Biochemist: The target is the carrier domain-containing protein from Orrella dioscoreae: MIRSDLSASQVQQEVRALFAQMLGLPPEHINETEPLSDYGINSVDMIDAAVKLEARFGIQFDPQTLRDLSCRGFADSIRAAGVGA

The starting minibinder is: MKFKDIEELLKKIESILDEKEKKKFKKAIKLFRRMVKKDGDDETFELFYNLFSDYFKEVKKKQ

Here is the predicted structure of the unmutated complex.
């Protein structure tokens, strides 16, 4: 199974959808570069979401992911792990 | 900042969580340990310490 069949846009959409569902917001209400903590997600819930993203995409995040905990930051880390073209 | 300092913080957090939140928190601890094993430099420890410290403050505030 190859994860590289997902586009960068599809990865971004899946990440945004996860956090939108978690927050109870429409995805368009989430600014993709805003720190997700600004929307009220605590650090443990953020880490839980990261674990879910690892499982969904079959990857393991590097510690550098912790420097940018935004939808874009997660999507960039997923791309860096080899998911998306 | 060192592993011992984080371990003490984690014990404090666990002691004030209910069972539902403990389960979620233990998953966060697993991720922390994996990342430290893979690439555990001082910056990684500091990032996790800050994350868990903020969580501790938020949980205490709600109690």
């Amino acid at each position: 199974m190859i994860r590289s069949d997902l586009s960068a846009s599809q990865v971004q959409q899946e990440v945004r959808a996860l956090f939108a569902q978690m927050l109870g917001l429409p995805p368009e209400h989430i600014n993709e570069t805003e720190p997700l903590s600004d929307y009220g997600i605590n650090s443990v819930d953020m880490i839980d979401a990261a674990v879910k993203l690892e499982a969904r995409f079959g990857i393991q995040f590097d510690p550098q992911t912790l420097r940018d905990l935004s939808c874009r930051g997660f999507a960039d880390s997923i791309r860096a792990a080899g998911v998306g073209a | 900042m060192k592993f011992k300092d984080i371990e003490e913080l984690l014990k404090k957090i666990e002691s004030i969580l209910d069972e539902k939140e403990k389960k979620k928190f233990k998953k966060a601890i697993k991720l922390f340990r994996r990342m430290v094993k893979k690439d555990g430099d001082d910056e990684t420890f500091e990032l996790f310490y800050n994350l868990f410290s903020d969580y501790f403050k938020e949980v205490k505030k709600k109690q």

Structural biologist: Nothing here is measured in a lab; structures and outcomes alike are computed predictions.

Biochemist: What does R34F do, in the binder's second helix?

Structural biologist: It ranks far worse. Arg34 forms a salt bridge with target Glu54 and lies against Gln60, whereas the mutant has no reliable placement on the target. Phenylalanine cannot pair with an acid, which may explain the loss.

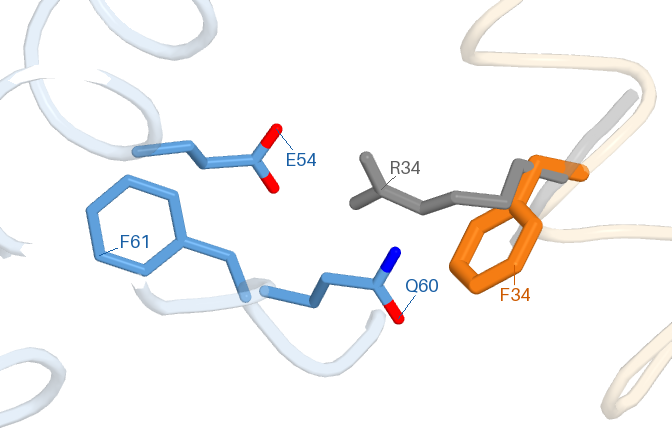
R34F overlaid on the earlier pose near Glu54, Gln60 and Phe61, with the old side chain gray, the new orange and target residues blue. Dashes in these pictures mark polar contacts in a single prediction; the text counts only contacts that most of the models share.

Biochemist: And L31F with F45I?

Structural biologist: That design ranks better and becomes the template for further mutations. Leu31 touches target Ile47 and Val51; the larger Phe31 also reaches Ala50, plausibly covering this hydrophobic patch more fully. Binder position 45 makes no lasting contact either way, but this pair alone cannot assign credit.

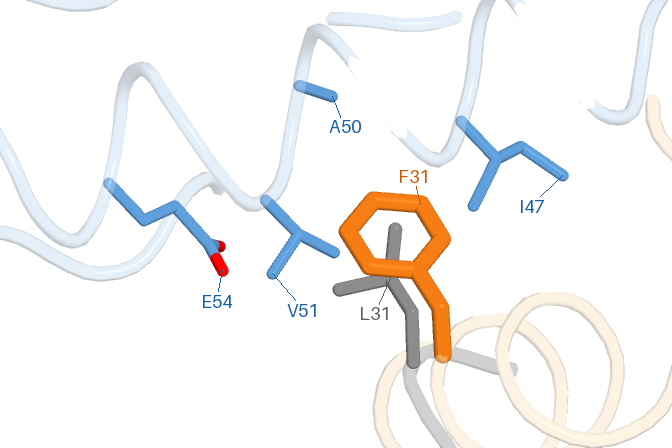
L31F beside target Ile47, Ala50, Val51 and Glu54.

Biochemist: What about F31L, keeping Ile45?

Structural biologist: Predicted binding is weaker. Leucine gives up target Ala50, and binder Ala28 loses target Val44. This isolates position 31 and supports the ring, so Phe31 stays.

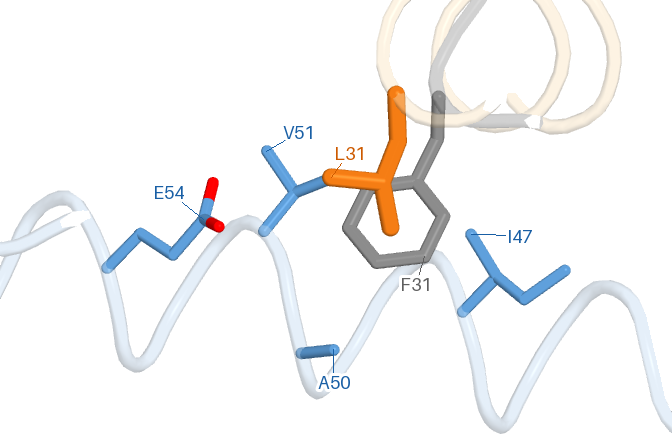
F31L with target Ile47, Ala50, Val51 and Glu54.

Biochemist: How does E58W fare, in the third helix?

Structural biologist: It is predicted to stabilize the complex and joins the template. Glu58 has no consistent partner, while tryptophan rests against Asn42 in a target loop. Its broad ring probably extends the interface, although binder Asp39 loses target Pro63.

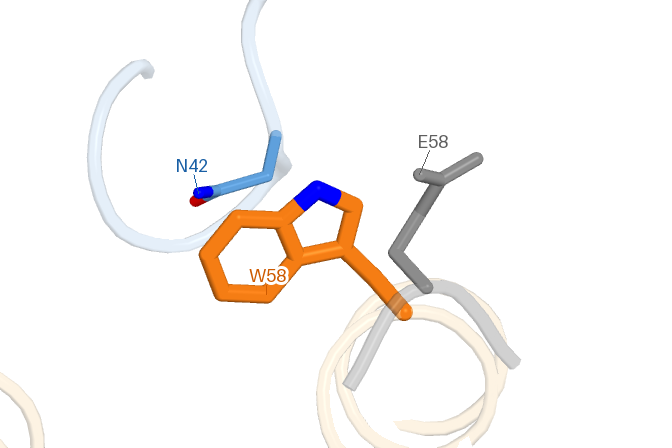
E58W next to target Asn42.

Biochemist: Suppose we combine F48S and F52Y.

Structural biologist: The design ranks far worse. Phe48 sits against target Leu66 and Phe52 against Ile47, and neither replacement holds its contact. Shrinking one side chain and adding a hydroxyl to the other likely disrupts hydrophobic packing, though their effects cannot be separated.

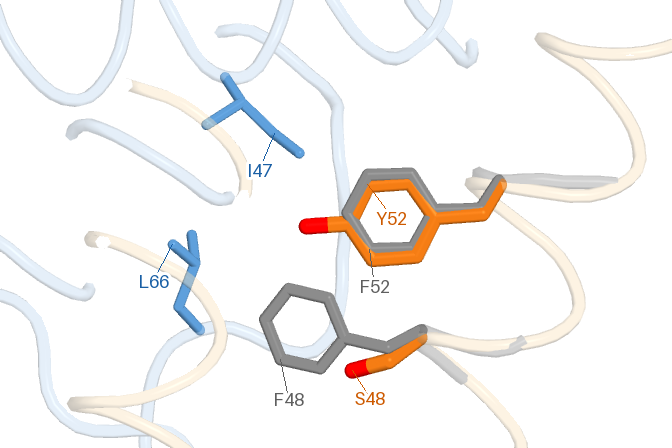
F48S and F52Y with target Ile47 and Leu66.

Biochemist: What happens with K24L, L47D and Y55I?

Structural biologist: Together they are predicted to destabilize the complex severely, leaving no trustworthy pose. In the template, Lys24 touches target Val44 and pairs with Asp45, Leu47 grazes target Leu66 and Arg67, and Tyr55 covers target Asn42 and Val44. Losing a charge pair, putting an acid near leucine or removing a ring could each contribute.

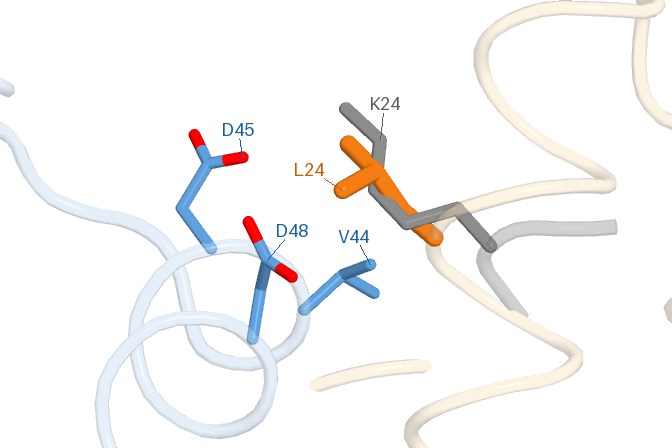
K24L near target Val44, Asp45 and Asp48.

Biochemist: And D41S, in the loop between those helices?

Structural biologist: It ranks worse. Neither side chain steadily touches the target, yet binder Leu51 loses its backbone hydrogen bond to target Ser43, and Trp58 leaves target Asn42. The effect may be indirect, through the loop's shape.

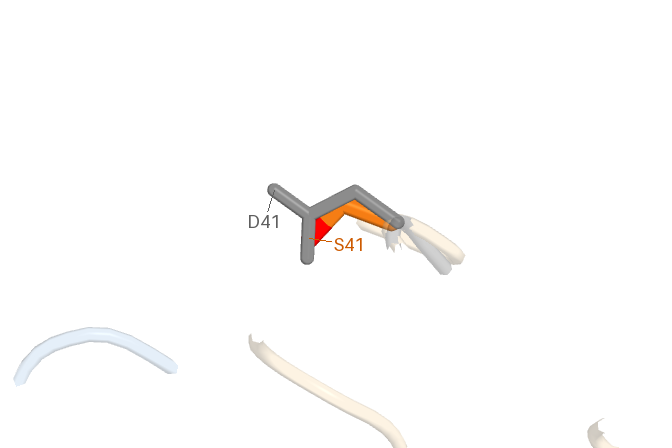
D41S, with no target residue close enough to draw.

Biochemist: How about F31Y with K38L?

Structural biologist: Predicted binding is much weaker. Tyr31 keeps target Ile47 and Val51 and adds a hydrogen bond to Glu54. Leu38 touches target Pro63 but forfeits lysine's salt bridge to Asp62 and hydrogen bond to the Phe61 backbone. Those losses may outweigh the new bond, or the tyrosine may itself fit poorly.

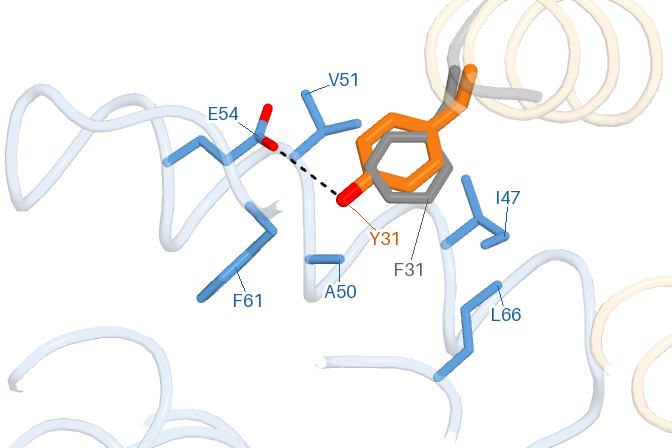
F31Y among target Ile47, Ala50, Val51, Glu54, Phe61 and Leu66.

Biochemist: What do E43D, K57S and W58F give?

Structural biologist: A design that ranks far worse. Asp43 lacks the salt bridge that Glu43 makes with target Arg67, and Phe58 misses target Asn42; both may simply be too short. Binder position 57 has no stable contact before or after.

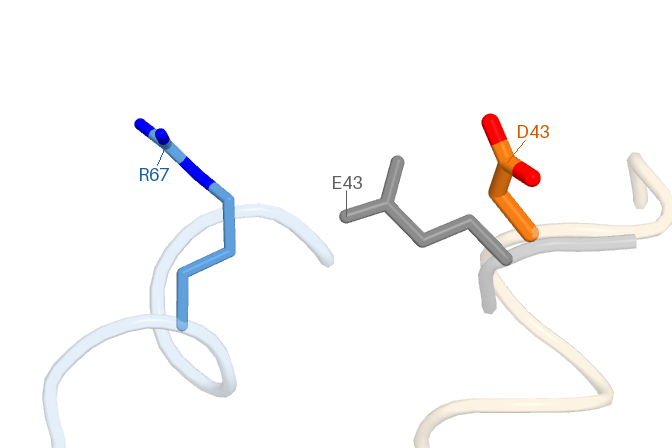
E43D near target Arg67.

Biochemist: And W58F paired with F25S?

Structural biologist: Again, predicted binding is much weaker. Here Phe58 still meets target Asn42, and Ser25 brushes target Val44 much as Phe25 does, so the contacts don't explain it. A smaller ring at 58, or poorer packing within the binder around 25, could matter.

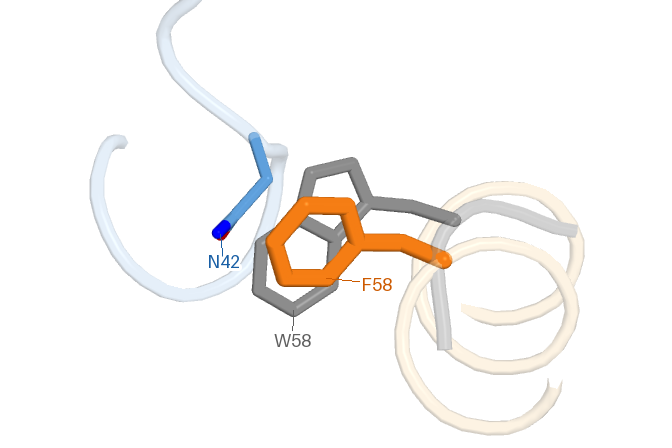
W58F beside target Asn42.

Biochemist: What about E43D with F48Y?

Structural biologist: This ranks worse. Tyr48 retains target Leu66, but Asp43 only skims target Arg67, and binder Phe52 shifts from target Ile47 to Val44. Both designs with Asp43 lose the salt bridge, suggesting that glutamate's extra carbon matters, though neither isolates it.

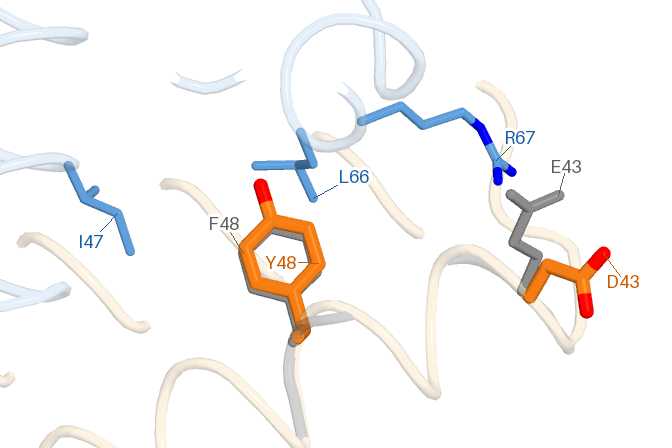
F48Y and E43D with target Ile47, Leu66 and Arg67.

Biochemist: How do K24F and F31L do together?

Structural biologist: They are predicted to destabilize the complex. Phe24 lies against target Val44, Asp45 and Asp48, an acidic neighborhood where it cannot replace lysine's salt bridge. Leu31 keeps target Ile47 and Val51, but it already ranks worse alone, so the effect of K24F is uncertain.

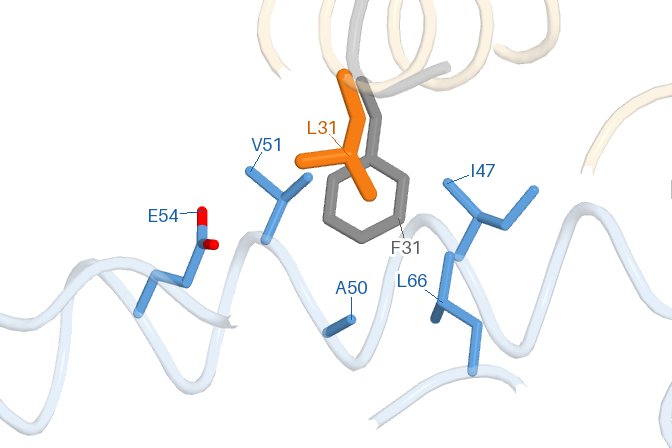
F31L near target Ile47, Ala50, Val51, Glu54 and Leu66.

Biochemist: And F25M alone?

Structural biologist: It ranks about the same, and the template is unchanged. Both side chains only graze target Val44, so another sizable hydrophobic residue seems acceptable at this edge.

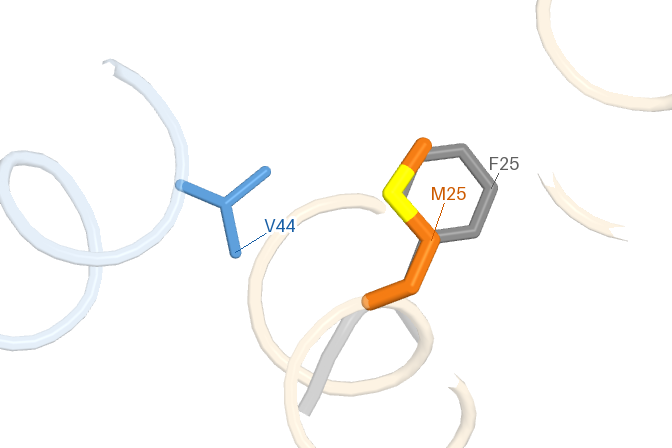
F25M near target Val44.

Biochemist: What comes of F31M, K38A and E43K?

Structural biologist: Predicted binding is weaker. Met31 covers target Ile47, Ala50 and Val51, but Ala38 loses the bonds to target Phe61 and Asp62. Lys43 puts a positive charge near target Arg67, ending that salt bridge. The lost polar contacts are plausible causes, without clearing methionine.

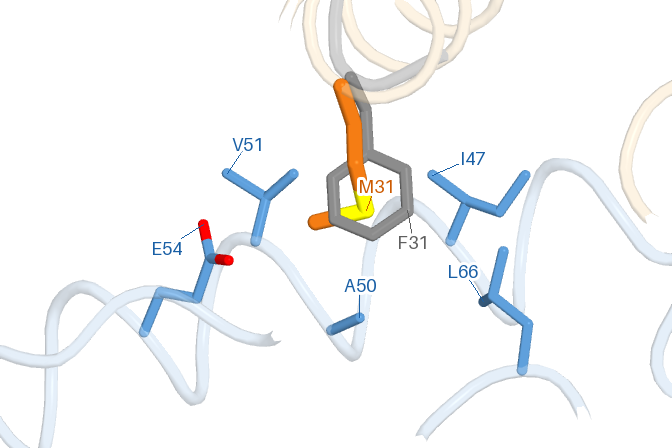
F31M among target Ile47, Ala50, Val51, Glu54 and Leu66.

Biochemist: What about F3L in the first helix, with K26H and K30R in the second?

Structural biologist: The design ranks better, and all three enter the template. None of these positions holds a target contact before or after. Binder Asp39 regains target Pro63 while Phe52 loses target Ile47, which offers no clear explanation and singles out no mutation.

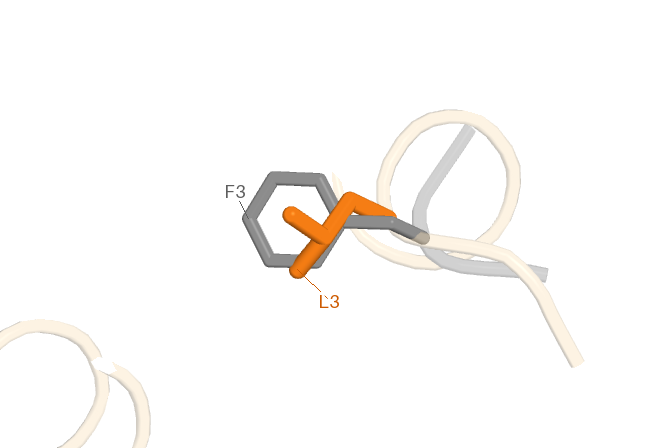
F3L, with no target residue within drawing range.

Biochemist: And F25Y, R34L and L51E?

Structural biologist: They rank far worse, with no dependable pose. Leu34 cannot make arginine's salt bridge to target Glu54, echoing R34F. Glu51 puts a charge where leucine nestles against target Ser43 and Leu66, and Tyr25 adds a hydroxyl near target Val44. The blame may be shared.

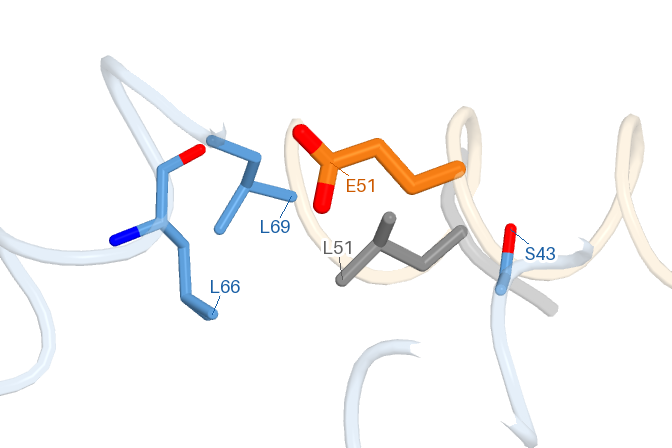
L51E overlaid on the earlier pose near target Ser43, Leu66 and Leu69.

Biochemist: Which design is best overall?

Structural biologist: The one carrying F3L, K26H, K30R, L31F, F45I and E58W. It ranks far better than the start, with a confidently predicted interface: MKLKDIEELLKKIESILDEKEKKKFHKAIRFFRRMVKKDGDDETIELFYNLFSDYFKWVKKKQ

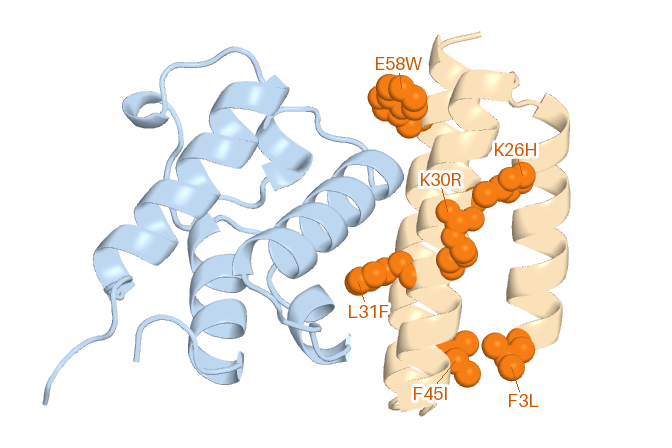
The final complex, with the target pale blue, the binder pale orange and side chains that differ from the start as orange spheres.

Biochemist: So what does this target want from a binder?

Structural biologist: The predictions favor a hydrophobic center flanked by matched charges. Single mutations give the clearest support: phenylalanine at binder position 31 over target Ile47, Ala50 and Val51, tryptophan at 58 against target Asn42, arginine at 34 facing target Glu54, and aspartate at loop position 41.

Less directly, they favor binder Lys24, Lys38 and Glu43 pairing with target Asp45, Asp62 and Arg67, respectively. Binder Leu47, Phe48 and Leu51 supply nonpolar cover for target Leu66, while binder Ala28 and Tyr55 meet target Val44, and binder Met35 meets target Phe61 and Pro63.

They argue against trading salt bridges for hydrophobic bulk, shortening Glu43, shrinking the contacting rings, or putting polar groups against Leu66, though most of that evidence comes from combined mutations.